Scientist: A threonine near the start of a helix, with glutamates close by, marks this site on the transcriptional repressor NicR. We have a 75-residue minibinder against it.

Target: MAQLGARPGFLIRRLHQIHVALFAEECGVFGITPVQYSIMCVAQARPGLDQSELTQEVGVDRATLANVLARLEKRALVRRERTTRDRRLKRVYLTETGAALLEEMAEPARRAHARTIAALTGGDRDAFLDALTRLVIAGNEYGRAPMRIG

Starting binder: GLSKKEQRKAQFKIFIRVFGKLLKLKIRLITMLATGSAKSEEEIEETKERIKRLIKEMKQMVKEFIETLIESLKQ

A model of the two together, with the target as the first chain:
Amino acid sequence: MAQLGARPGFLIRRLHQIHVALFAEECGVFGITPVQYSIMCVAQARPGLDQSELTQEVGVDRATLANVLARLEKRALVRRERTTRDRRLKRVYLTETGAALLEEMAEPARRAHARTIAALTGGDRDAFLDALTRLVIAGNEYGRAPMRIG
Amino acid sequence: GLSKKEQRKAQFKIFIRVFGKLLKLKIRLITMLATGSAKSEEEIEETKERIKRLIKEMKQMVKEFIETLIESLKQ
Repeated sequence: MAQLGARPGFLIRRLHQIHVALFAEECGVFGITPVQYSIMCVAQARPGLDQSELTQEVGVDRATLANVLARLEKRALVRRERTTRDRRLKRVYLTETGAALLEEMAEPARRAHARTIAALTGGDRDAFLDALTRLVIAGNEYGRAPMRIG
Repeated sequence: GLSKKEQRKAQFKIFIRVFGKLLKLKIRLITMLATGSAKSEEEIEETKERIKRLIKEMKQMVKEFIETLIESLKQ
């Protein structure tokens, strides 16, 4: 048996921990977690999604999304609006403050992601990202919050 | 990494960007009212609503800036 450090689950968990640490180093001054950042980016790219659509775009469960949106709304980084036709449906929009925050975070966030995989260069980097993507797509149904796959 | 001084600098940069947008909207509103150039009463109402939302956003940013400043004084 390979040593414990060679098991994929251990390696995935350790790499995730490394990414979170680098994201905190680069983006900590903004007080935004990677999940919060992802949700804000989706809200910027696709304004007006409801909460169900957002869970599918980000791959987080409904309870997690509700907590994240409440925290972002409290900071005035997102806002939620009821539609006139369906008052139970709330659409999520990035605020001007949220948009300005994302602009300030763009370069630090890019650095955090780049540093996470910096040991891989050229073709190795591309191959790693391709393999990771294929594993995520293939295993999507096993997760607690399956993402929308096109 | 987390420094209170760096946090206040980031907060200030964001505040300035949002303040600039508020000024542009106020100028747009004044222009529409002074020249009668608004496409509709709905355009005027929408501009007023955007201004109200930006004012609320700026109040929240000031609150967060003050909280960061208070935390730095507690050491």

Colleague: The structures and binding effects are all model predictions, so experiments might show something different.

Scientist: The first round makes the binder swaps R53D and E64D. R53 lies against the target's like-charged R79, and E64 forms a salt bridge with its R75.

Colleague: The pair is predicted to impair binding severely. D53 has no lasting contact and D64 only grazes R75. Aspartate may be too short to reach either arginine well.

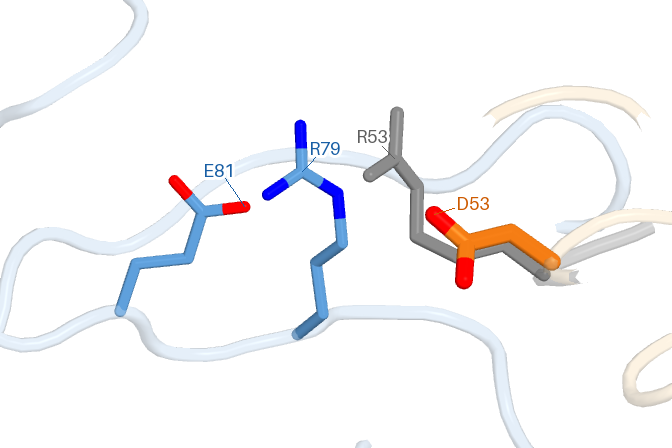
R53D near target R79 and E81, with the old side chain gray, the new one orange and target residues blue. The close-ups each come from a single predicted structure, whose polar contacts are dashed; a bond that most other predictions lack is treated as absent in the text.

Scientist: What about Q7S, K13E and I14A? The originals touch the target's V29, E104, and A100 and L101, respectively.

Colleague: That design is far less likely to bind, by the model, and has no reliable placement. Lost hydrophobic bulk and an acid facing E104 are both plausible causes.

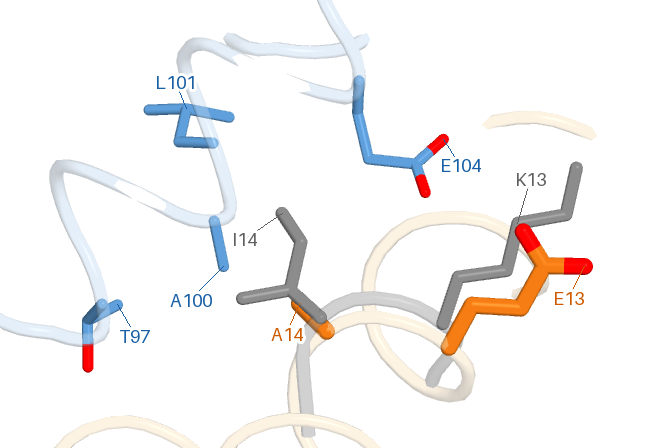
I14A and K13E laid onto the earlier pose, near target T97, A100, L101 and E104.

Scientist: And K13N with E57T? K13 meets target E104, while E57 rests on T95 and hydrogen-bonds to T97 and the backbone of E96 and T97.

Colleague: Affinity is expected to drop sharply, and the binder's position becomes uncertain. Glutamate can cap the exposed backbone NH groups at a helix start, which threonine may struggle to reach.

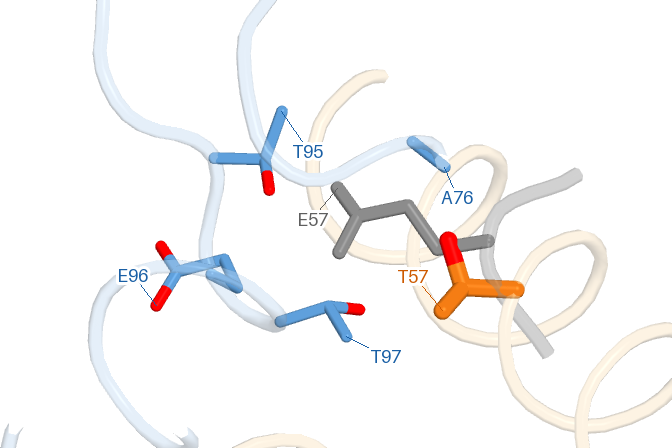
E57T beside target A76, T95, E96 and T97.

Scientist: Next come R17K, E57N and Q60R. Besides E57's hydrogen bonds, these involve R17's salt bridges to target E103 and E104, and Q60's contact with R75 and A76.

Colleague: Binding is predicted to suffer badly, again without a trustworthy pose. Shortening residue 57 or putting arginine beside R75 could each contribute.

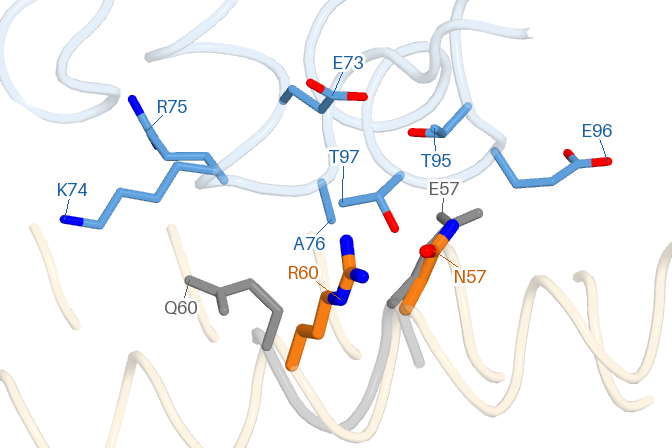
E57N and Q60R near target K74, R75, A76 and T95 to T97.

Scientist: How about I16L and E64Y? I16 has no regular target contact, and E64 pairs with R75.

Colleague: They are expected to enhance affinity, and become the baseline. L16 stays off the interface, while Y64 lies against R75, and R17 gains a hydrogen bond to A100's backbone. An aromatic ring may suit arginine's flat end, though neither swap is tested alone.

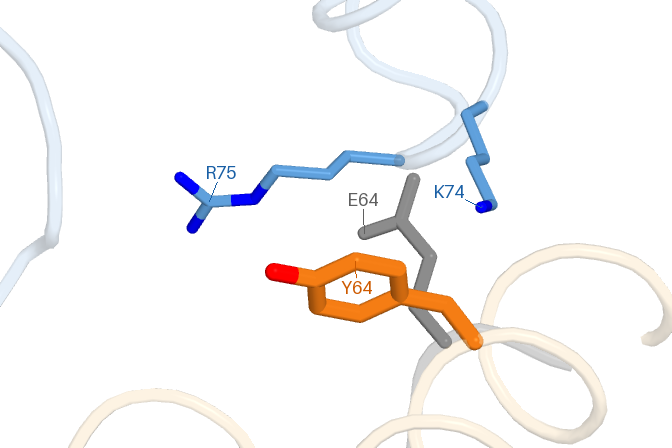
E64Y by target K74 and R75, with the old binder laid onto the new pose.

Scientist: Then K13I, Q60K and M61L? Here K13 bridges to target E104, Q60 touches K74 and A76 and bonds to K74's backbone, and M61 covers T97.

Colleague: The model makes this less likely to bind. L61 reaches A76 as well as T97, but I13 just brushes E104 and K60 keeps only A76. The lost polar contacts may explain it.

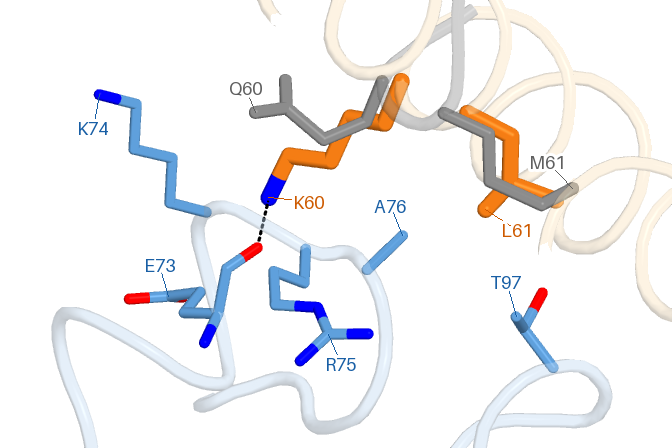
Q60K and M61L near target K74, R75, A76 and T97.

Scientist: What of K13L, G20P and M61V? K13 and M61 have those same partners, and G20 has none.

Colleague: These are predicted to impair binding. V61 still meets T97, but L13 leaves E104 and R17 loses A100 and E103. P20 makes no contact, yet proline probably distorts the first helix.

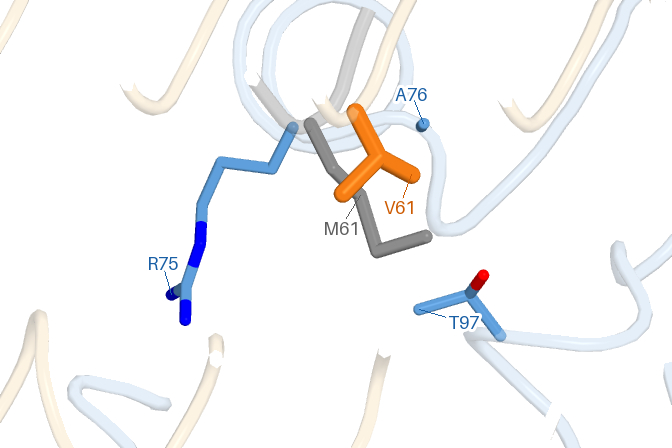
M61V near target R75, A76 and T97.

Scientist: And Q60I with V62T? Q60 holds target K74 and A76, while V62 is off the interface.

Colleague: This version is more likely to bind, by the model, so it is the new baseline. I60 touches A76, and T62 has no partner. A nonpolar side chain may suit that alanine, but the contacts alone don't explain the gain.

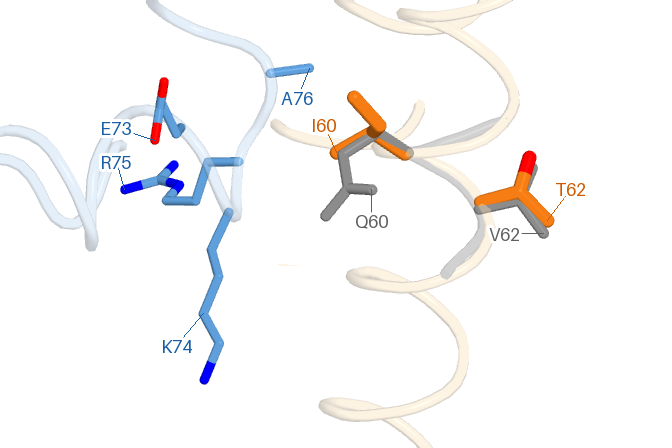
Q60I and V62T near target E73, K74, R75 and A76.

Scientist: Now K26L, M32E and L54V. Only L54 contacts the target, at E96.

Colleague: The set is predicted to improve binding and is carried forward. L26 and E32 stay clear of the target, and V54 scarcely reaches E96. The binder shifts: Q11 meets V29 and I14 covers V29 and F30, while Q7 and K13 lose contacts. That hydrophobic fit may be the benefit.

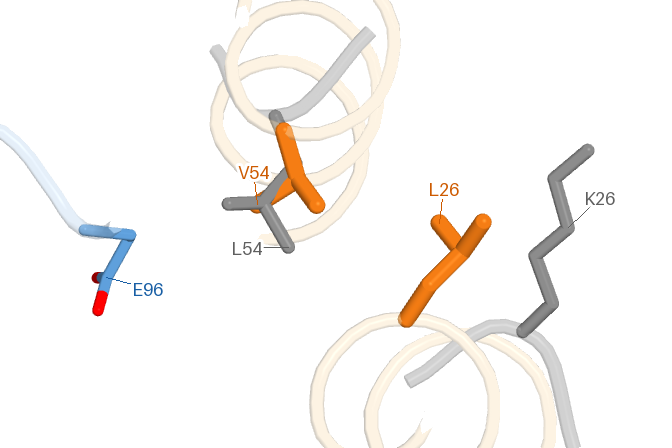
L54V and K26L, with target E96.

Scientist: What happens with L2S and R53N? L2 skims target V29, and R53 still adjoins R79.

Colleague: Expected affinity is essentially unchanged, and the baseline stays. Neither new residue keeps a contact, suggesting the old ones add little.

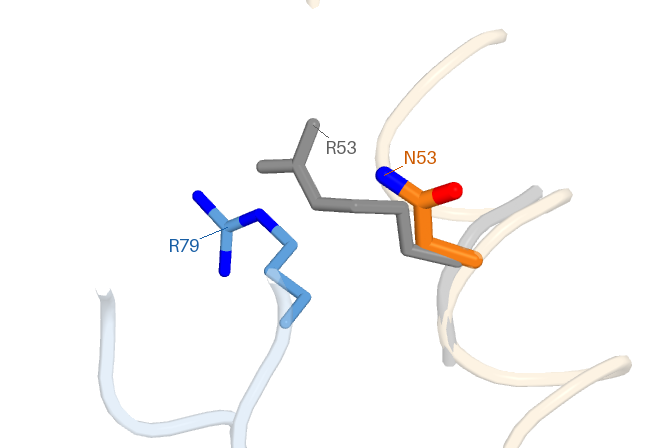
R53N near target R79.

Scientist: And R53W with E57H, replacing the R79 contact and the hydrogen bonds to E96 and T97?

Colleague: They are expected to reduce affinity. W53 leans on R79 and H57 on A76 and T95, but the hydrogen bonds vanish, which is the likelier cost.

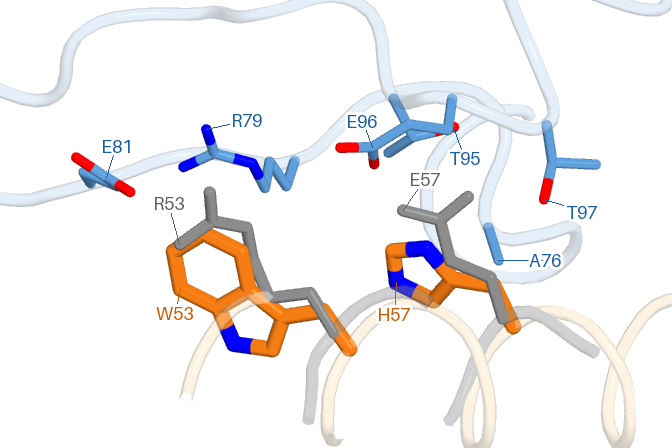
E57H and R53W near target A76, R79 and T95 to T97.

Scientist: Consider Q7N, I14L and E57M. Q7 grazes target V29, I14 covers V29 and F30, and E57 caps the helix.

Colleague: By the model, that is much less likely to bind. N7 still grazes V29, and L14 adds L101 and E104, though V18 loses A100 and L101. M57 touches T95 and E96 without hydrogen bonds, so length alone seems insufficient there.

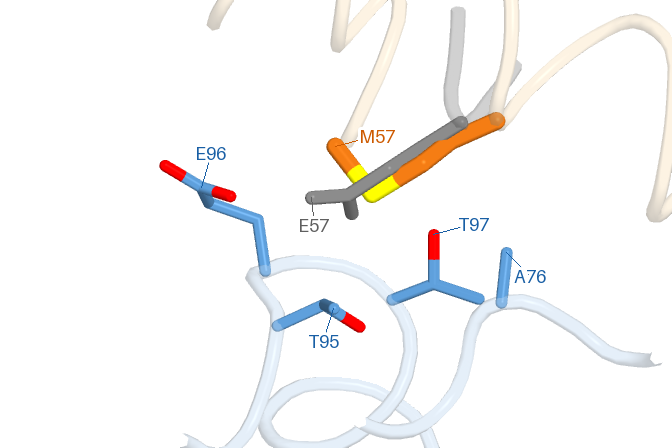
E57M beside target A76, T95, E96 and T97.

Scientist: How do R17N, R50H and R53S fare? R17 and R50 form salt bridges with target E104 and E96, and R53 meets R79.

Colleague: Predicted binding holds about level, so the baseline stands. N17 hydrogen-bonds to E104, H50 does so to E96, and S53 loses contact. Neutral donors apparently can stand in here, perhaps helped by removing the repulsion with R79.

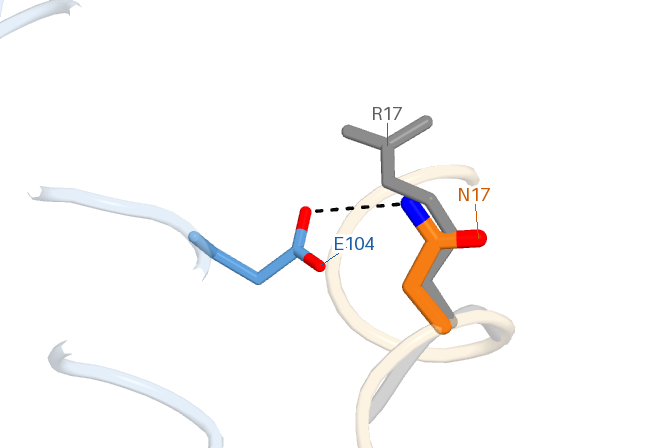
R17N beside target E104.

Scientist: And R17A, R50P and V54Y? The arginines have those same bridges, and V54 hardly meets E96.

Colleague: A large loss of affinity is expected. Y54 contacts E96, but A17 merely brushes A100 and P50 has no partner. The binder shifts, taking Q11 and I14 off the V29 and F30 patch. Missing polar partners, proline in a helix and tyrosine's bulk could all matter.

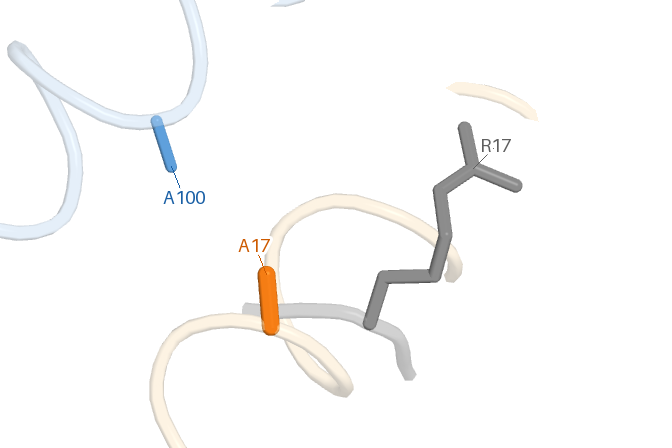
R17A near target A100, with the old binder laid onto the new pose.

Scientist: What about L2E and E57T? L2 lightly touches target V29, and E57 grips the stretch from T95 to T97.

Colleague: The prediction is impaired binding. E2 has no contact. T57 touches A76 and T95 and hydrogen-bonds to T97, but misses the backbone, suggesting that the backbone bonds are the valuable part.

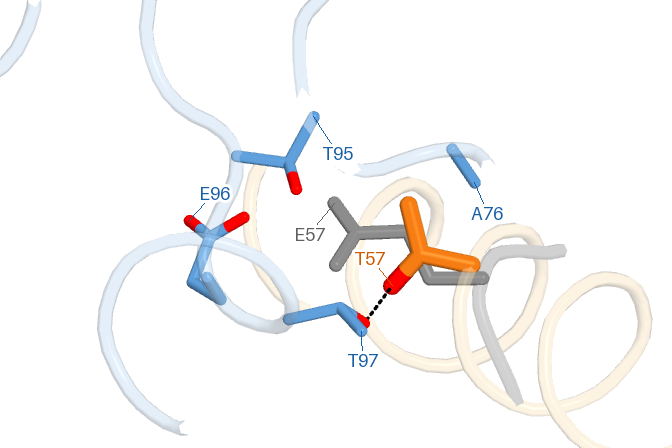
E57T near target A76, T95, E96 and T97.

Scientist: Then L25K, E57L and I60V? L25 rests on target E96, E57 makes its cap, and I60 now spans R75 and A76.

Colleague: This is less likely to bind, by the model. K25 gains a salt bridge to E96 as R50 loses its own, V60 keeps only A76, and L57 meets T95 and E96 without hydrogen bonds. The missing cap probably contributes again.

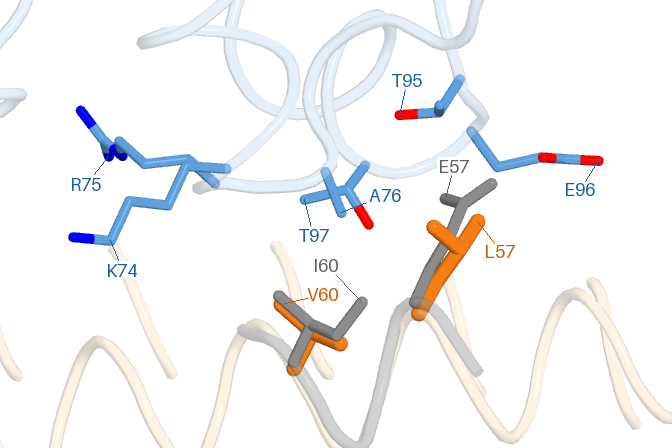
E57L and I60V near target R75, A76 and T95 to T97.

Scientist: And K21R with L22K? K21 touches target A100 and bridges to E103 and E104, while L22 lies on E96 and T97.

Colleague: They are predicted to impair binding greatly. R21 keeps A100 and E103 but loses E104. K22 hydrogen-bonds to T97, while E57 loses its bond to E96's backbone. A charge in place of that leucine may disrupt the packing around the cap.

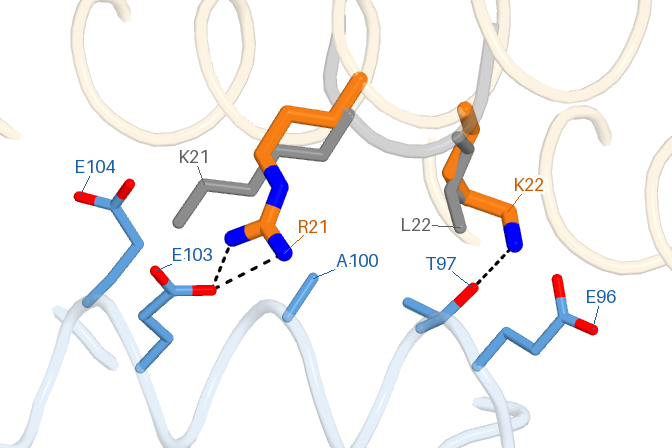
K21R and L22K near target E96, T97, A100, E103 and E104.

Scientist: Which design comes out best overall?

Colleague: The baseline carrying I16L, K26L, M32E, L54V, Q60I, V62T and E64Y. It is far more likely to bind than the start, by the model, and its interface is predicted with confidence.

Final binder: GLSKKEQRKAQFKIFLRVFGKLLKLLIRLITELATGSAKSEEEIEETKERIKRVIKEMKIMTKYFIETLIESLKQ

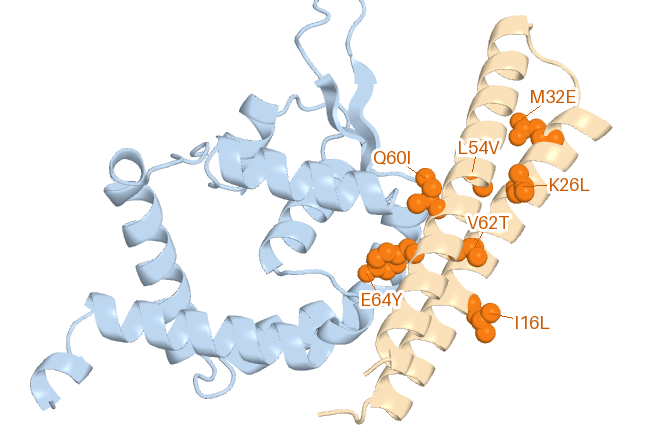
The final complex, with the target pale blue, the binder pale orange and side chains that differ from the start as orange spheres.

Scientist: So what does this target want from a binder?

Colleague: The predictions favor glutamate at binder position 57, hydrogen-bonding to the target's E96 and T97 backbone. Every design replacing it fares worse, although each carries other swaps too.

They also favor nonpolar packing around it: I14 on the target's V29 and F30, V18 on A100 and L101, L22, L25 and M61 around E96 and T97, and I60 and Y64 by R75 and A76. The target's glutamates suit positive or hydrogen-donating side chains, with K21 facing E103 and E104, position 17 facing E104 and position 50 facing E96. Positions 2 and 53 appear tolerant of small neutral residues.

With the caution that swaps come in groups, the predictions argue against proline within the helices, charge at position 22, alanine at 14 or 17, and anything that costs E57 its backbone hydrogen bonds.